Fitting a nanobody to a tetratricopeptide repeat protein

A helical surface that mixes glutamates, lysines and leucines poses a chemical problem: covering its nonpolar side chains can also strip water from its charged ones. Here a nanobody (VHH) faces such a site on a tetratricopeptide repeat protein from Dictyostelium. The structures and the effects on binding are all computational predictions and have not been measured by experiment.

Target sequence: MSTTNNTPTPTPTSTPQYNKPSILSPVRLLEKLSKIDEGSRENTPIPSTATLLMITGMQSIGKNQKVAGEKLTKALEAAEKNKNQEELAAALLGLGYFYITTTDYDKSIQLYNASLAIWKQIHGNDFIHLADLILDIAKIYQCQNNEVEFKKTIESYQTLFKNNNKTPPTTCG

Starting nanobody: EVQLVESGGGLVQTGDSLRLSCAASGSTISRYSTAWFRQAPGKQRELVARVWRVGYIEYADFAKVRFTISRDTAKQTVYLQMSSLRPEDTAVYYCAVLDDGDWYWGQGTQVTVSS

Folding the sequences together gives this model.
Amino acid sequence: MSTTNNTPTPTPTSTPQYNKPSILSPVRLLEKLSKIDEGSRENTPIPSTATLLMITGMQSIGKNQKVAGEKLTKALEAAEKNKNQEELAAALLGLGYFYITTTDYDKSIQLYNASLAIWKQIHGNDFIHLADLILDIAKIYQCQNNEVEFKKTIESYQTLFKNNNKTPPTTCG
Amino acid sequence: EVQLVESGGGLVQTGDSLRLSCAASGSTISRYSTAWFRQAPGKQRELVARVWRVGYIEYADFAKVRFTISRDTAKQTVYLQMSSLRPEDTAVYYCAVLDDGDWYWGQGTQVTVSS
């Protein structure tokens, strides 16, 4: 006879569904974050070592995780050395995303928060295109079962839209 | 020129805690990735913990539960809090910074954990 009666009674609530890592790839995030300077796009330089390592590391995810981890770690090292803030912020997302795919949420959250701090330095705290990154950070905290930081991050997300005189995307009506 | 001075090592017993400090010259802690390494007799130097310039922290597997790296940029000091020490933690512990691809080392501080 099996027994499954482990109380306590769960509190019924309508809980927002921020589930599992439905995290945007860093490529998608960077499309919005890296396009603030249209002059830079027209004068696109040859990709740096850090950028090439990040791209090829990302391509290795799901195919060769050891190579992915090594390349993305080297990308971050190269970005710290060359002191390019955009490349540093991008490499942090790349390595952070790798750790999401290996379920190392403690490492990924550090890397994503470091990247967010740099994007805020580049664009200002109220740059609307930070929204997707902030939401991904909330999802990582949810994966950690860290309700305190999850709620704070959702509040940051909502504040970002308020400060831009906008409302967050919702399922209206 | 970077100067790193470790302190806080000594002889302790199994289960004890110990806090290592690394005082750095100038704005070294703000400008560089910093780390603690250790080297036991006859072994290669190995990473214990690293704080990347951006604040990202890595630990070796043996350290991630029992050791905590931190830094105080106002004091230009890096710390390694070690708890639940074991005889296998006996080593010379080195503070280090990564500048332009090269590690710059302190003199080291001896930690000896007796059974």
């Amino acid at each position: 006879m099996s027994t499954t009666n482990n109380t306590p009674t769960p509190t019924p609530t309508s809980t927002p569904q921020y589930n599992k890592p439905s995290i945007l790839s860093p490529v998608r995030l960077l499309e919005k974050l890296s396009k603030i300077d249209e002059g830079s796009r027209e004068n696109t330089p040859i990709p740096s070592t850090a950028t090439l390592l990040m791209i090829t590391g990302m391509q290795s995810i799901g195919k060769n995780q050891k190579v992915a981890g090594e390349k993305l770690t080297k990308a971050l090292e190269a970005a710290e050395k060359n002191k390019n803030q955009e490349e540093l912020a991008a490499a942090l997302l790349g390595l952070g995303y790798f750790y999401i795919t290996t379920t190392d949420y403690d490492k990924s959250i550090q890397l994503y928060n470091a990247s967010l701090a740099i994007w805020k330095q580049i664009h200002g705290n109220d740059f609307i295109h930070l929204a997707d990154l902030i939401l991904d950070i909330a999802k990582i905290y949810q994966c950690q079962n860290n309700e305190v930081e999850f709620k704070k991050t959702i509040e940051s997300y909502q504040t970002l839209f308020k400060n831009n005189n906008k409302t967050p995307p919702t399922t209206c009506g | 020129e970077v100067q790193l001075v470790e302190s806080g090592g000594g002889l302790v017993q199994t289960g004890d805690s110990l806090r290592l400090s690394c005082a750095a010259s100038g704005s070294t802690i703000s400008r560089y990735s910093t780390a603690w390494f250790r080297q036991a007799p006859g072994k290669q130097r190995e990473l214990v913990a690293r704080v990347w310039r951006v604040g990202y922290i890595e630990y070796a597997d043996f350290a991630k539960v029992r050791f905590t790296i931190s830094r105080d940029t106002a004091k230009q000091t890096v710390y390694l809090q070690m708890s639940s020490l074991r005889p296998e933690d006996t080593a010379v512990y080195y503070c280090a910074v990564l500048d332009d691809g090269d590690w710059y080392w302190g003199q080291g501080t001896q930690v000896t954990v007796s059974s």

Residues are numbered sequentially along each chain, without an antibody numbering scheme. Every edit is in the nanobody, whose binding loops are CDR1, CDR2 and CDR3. Each mutant is made from the best design so far and compared with it. At first that is the starting design, which has no reliable placement on the target.

1. What does I57P do in CDR2? It is expected to hurt. Proline restricts the backbone and removes its amide hydrogen, but neither design is placed reliably, so contacts cannot explain the result.

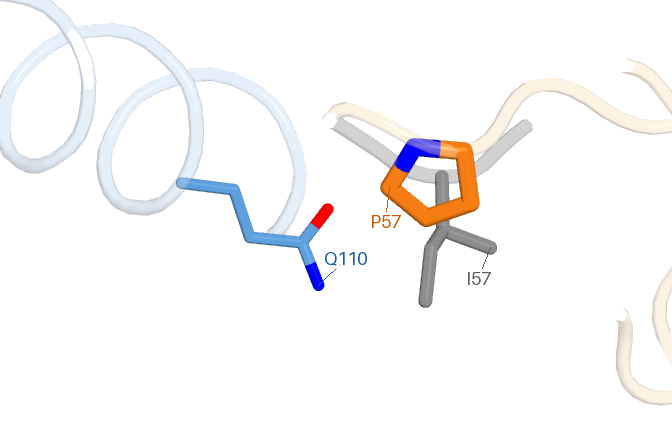
The I57P edit is shown with target Q110, with the old side chain in gray, the new one in orange and the target in blue. Here and below, any dashes link polar atoms that lie close in one sampled model; the description keeps to bonds found in a majority of the models.

2. How does V54M/D100L fare? Predicted affinity decreases. The pair lengthens a nonpolar side chain in CDR2 and replaces a negative charge in CDR3 with leucine. The binding position remains uncertain, and neither edit can be singled out.

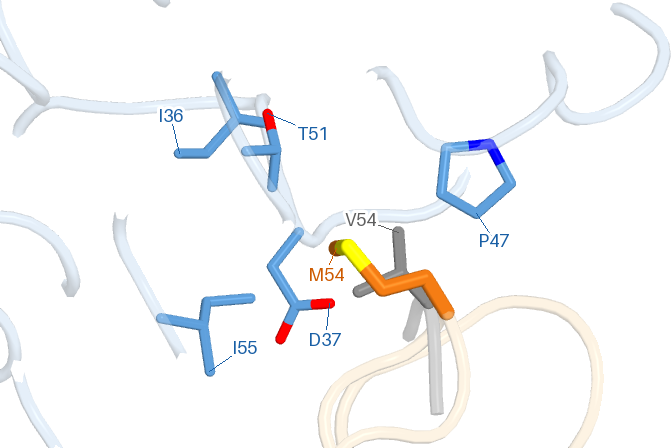
V54M is shown with target I36, D37, P47, T51 and I55, with the old binder laid onto the new pose.

3. What about a smaller side chain there, V54A? This mutant is predicted to bind more weakly. Alanine offers less nonpolar surface than valine, though without a dependable pose that is only a possible reason.

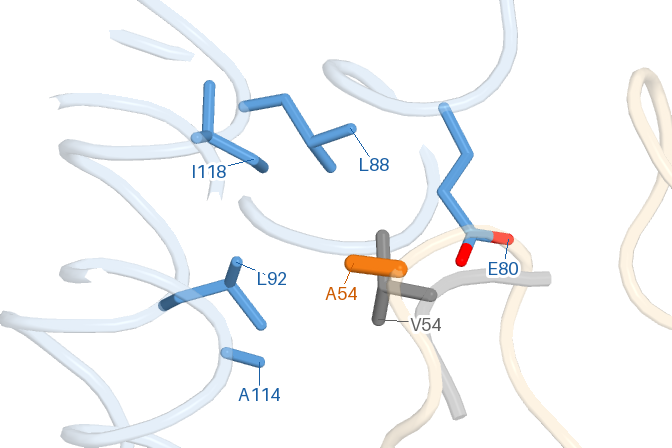
V54A is shown with target E80, L88, L92, A114 and I118.

4. Does R53H change the picture? It is inferior by the score. A mostly neutral ring replaces a long, positive side chain in CDR2, and the model still offers no trustworthy contacts to interpret.

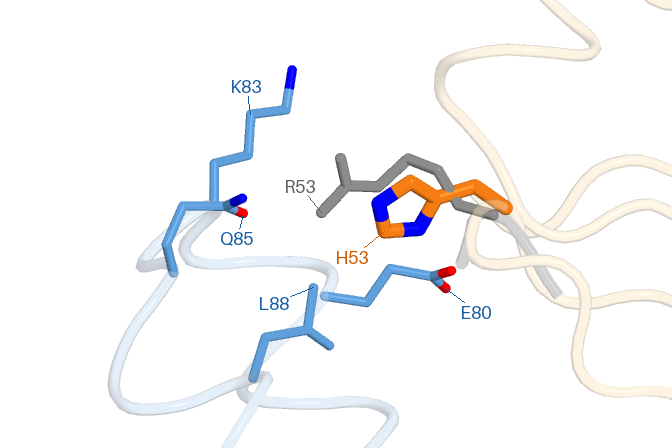
R53H is shown with target E80, K83, Q85 and L88.

5. What follows from Y56K? Predicted affinity falls. CDR2 trades an aromatic ring for a flexible, charged chain, but the placement is too uncertain to say why that matters. The starting sequence remains the best design so far.

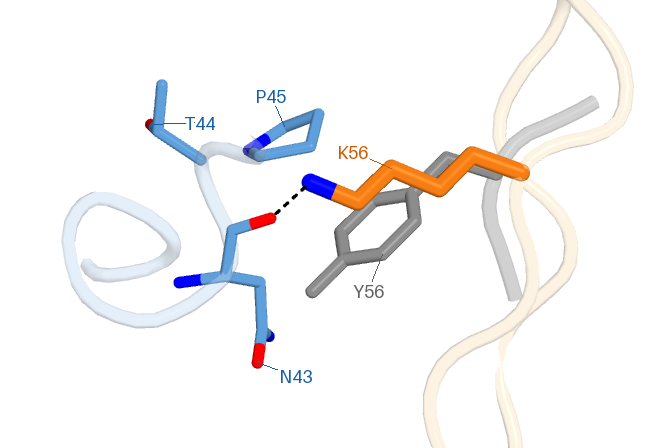
Y56K is shown with target N43, T44 and P45, with the old binder laid onto the new pose.

6. What happens with R53S? Predicted affinity increases greatly, and the edit is carried forward. The nanobody now takes a well-defined pose, in which S53 rests against target E80 and forms backbone and side-chain hydrogen bonds with it. A small hydroxyl-bearing residue probably fits beside this carboxylate where the bulkier arginine and histidine do not.

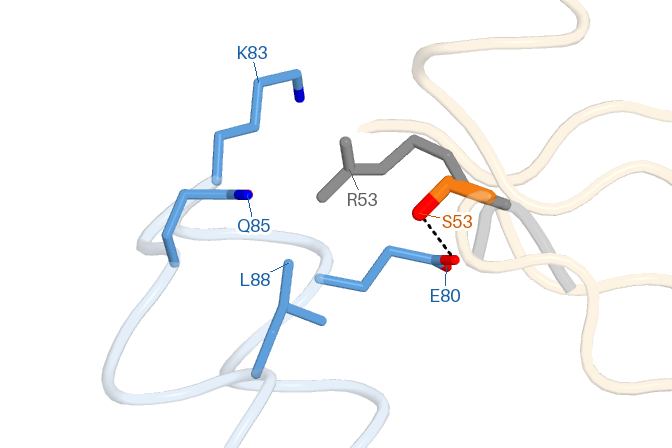
R53S is shown with target E80, K83, Q85 and L88.

7. How does R50Y/D100N compare? It is predicted to bind far more weakly and is set aside. Beforehand, R50 in CDR2 forms salt bridges with target E77 and E80, while D100 in CDR3 pairs with target K81. With both binder charges removed, the pose becomes unreliable. Lost charge pairing is a likely cause, but this mutant cannot separate the edits.

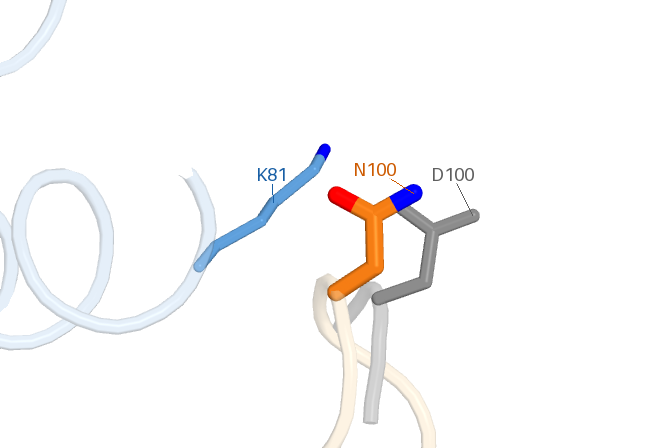
D100N is shown with target K81, with the mutant laid onto the earlier design's pose.

8. And R31L/D100N? This pair is expected to help, and both edits are kept. In CDR1, R31 only grazes target K83, whereas L31 lies against it, perhaps because leucine can meet the lysine's hydrocarbon stem without charge repulsion. N100 holds target K81 through a hydrogen bond in place of the salt bridge. Neither edit can take sole credit, but tolerance of D100N here points to R50Y as the likelier problem in the previous mutant.

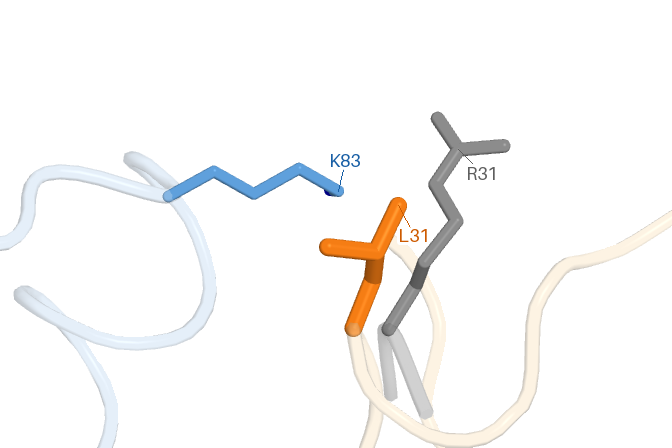
R31L is shown with target K83.

9. What is the effect of S33T/R50L? Predicted affinity drops sharply. In the best design so far, S33 in CDR1 hydrogen-bonds to target E80, and R50 pairs with target E77 and E80. The mutant has no dependable pose. Leucine cannot offset those acids, and threonine's extra methyl might crowd the site, so either edit could contribute.

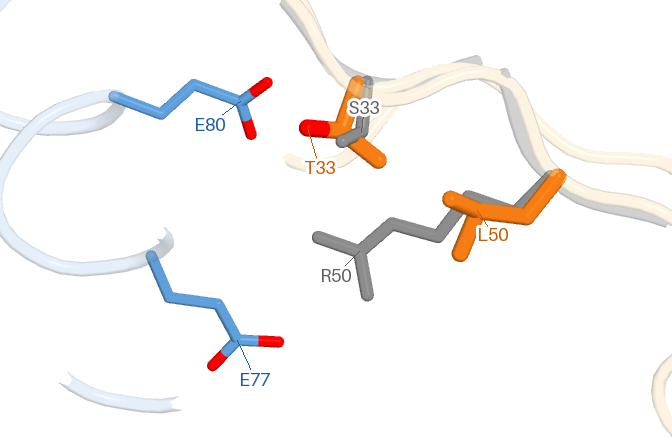
S33T/R50L is shown with target E77 and E80, with the mutant laid onto the earlier design's pose.

10. Where does Y32E lead? It is expected to hurt, so tyrosine stays. In CDR1, Y32 leans on target K83, while E32 forms a salt bridge with that lysine and also contacts target E80. Elsewhere, binder W52 gains contact with target E80, and binder N100 loses its hydrogen bond to target K81. Losing the ring and bringing one acid near another may outweigh the new salt bridge.

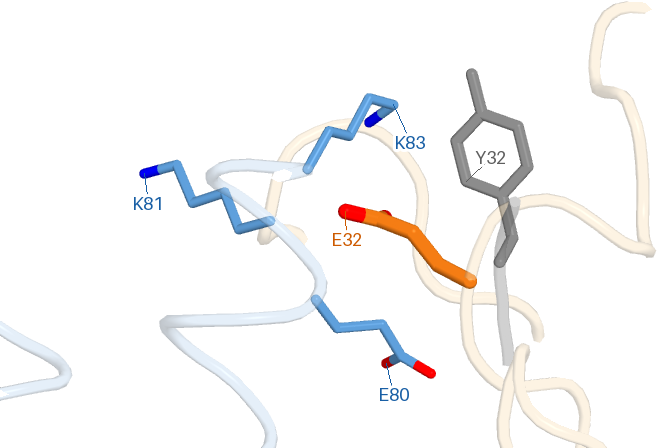
Y32E is shown with target E80, K81 and K83.

11. What comes of G55L in CDR2? The mutant is far inferior by the score. G55 only brushes target Q110, yet with leucine there the nanobody loses its defined placement. So faint a contact does not explain the loss; the loop may need a backbone shape that glycine adopts more easily.

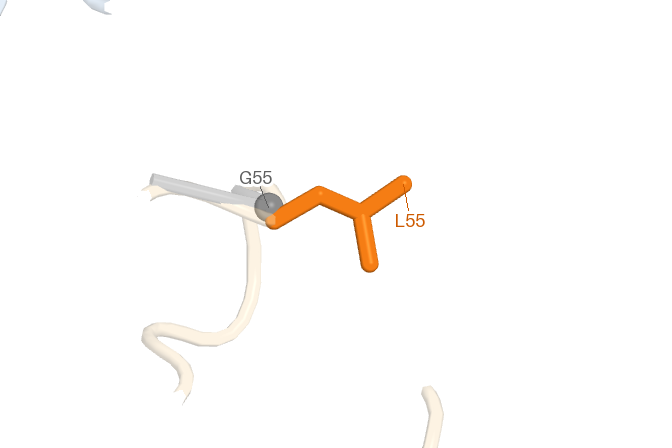
G55L is shown with no target residue close enough to be drawn.

12. How does the combination G55L/Y56W behave? It is predicted to bind much more weakly, and neither edit is kept. Binder Y56 lies against target K107, Q110 and L111 before the change, and no reliable pose remains afterward. Since G55L alone causes a large predicted loss, this says little about tryptophan except that it brings no rescue.

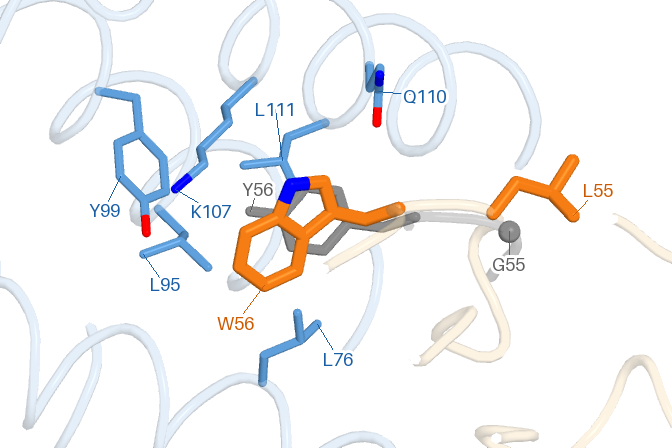
G55L/Y56W is shown with target L76, L95, Y99, K107, Q110 and L111.

13. What does I57S do? Predicted affinity is about unchanged, and isoleucine stays. Both residues make a backbone hydrogen bond to target Q110, which may be why this side-chain swap matters little, whereas the earlier proline alters the backbone itself. Binder L98 also gains contact with target E77, with no evident net benefit.

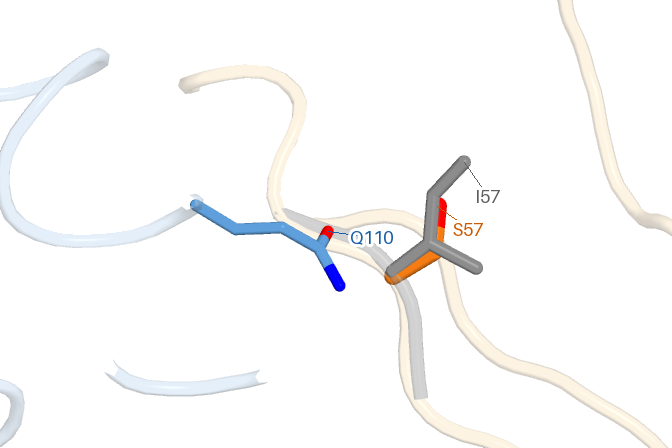
I57S is shown with target Q110.

14. How does L98R fare in CDR3? It is predicted to bind more tightly and becomes the best design so far. L98 scarcely reaches target E77 and E80, while R98 lies along E77 and forms a salt bridge with it. Binder W52 gains contact with target E80, and binder N100 loses its hydrogen bond to target K81. Those same shifts accompany Y32E, so the new charge pairing is the likelier source of the gain.

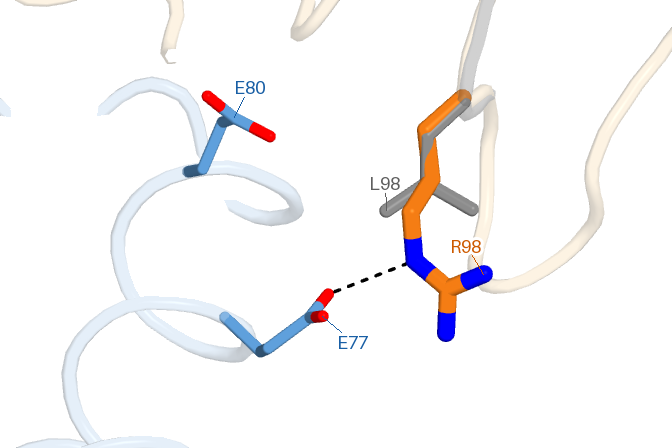
L98R is shown with target E77 and E80.

15. What happens with R50I/I57T? The pair is expected to hurt greatly and is dropped. I50 makes no consistent contact where R50 forms salt bridges with target E77 and E80, and binder W52 loses its contact with that same E80. T57 keeps the backbone hydrogen bond to target Q110 and adds side-chain bonding to it. Losing arginine is the probable cause, although R50 is never edited alone.

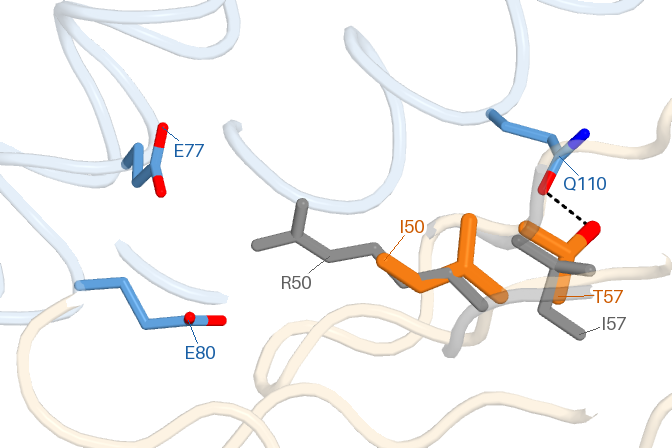
R50I/I57T is shown with target E77, E80 and Q110.

The best design overall is mutant 14, carrying R31L/R53S/L98R/D100N. It has a confidently modeled interface and is predicted to bind far more tightly than the start.

Final nanobody: EVQLVESGGGLVQTGDSLRLSCAASGSTISLYSTAWFRQAPGKQRELVARVWSVGYIEYADFAKVRFTISRDTAKQTVYLQMSSLRPEDTAVYYCAVRDNGDWYWGQGTQVTVSS

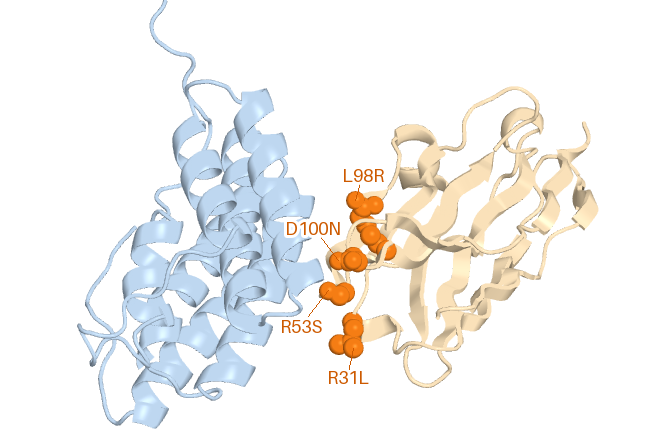
The whole final complex is shown with the target in pale blue, the binder in pale orange and the side chains that differ from the start as orange spheres.

The predictions favor a binder that surrounds target E77 and E80 with positive charges and small hydrogen-bond donors: arginines at binder positions 50 and 98, and serines at 33 and 53. Aromatic and nonpolar binder residues complete the modeled interface. W52 covers target T73, L76, E77 and E80, V54 meets target L88 and L92, Y56 lies on target Q110 and L111, and Y32 rests on target K83. Position 57 holds target Q110 through a backbone hydrogen bond and accepts isoleucine or serine. Binder L31 and N100 are favored as a pair, though neither is among the final interface's main contacts.

The predictions argue against bulk at binder position 53, leucine in place of G55 and glutamate at 32. They also disfavor every mutant that replaces R50 and, on evidence from uncertain poses, V54A, Y56K and I57P.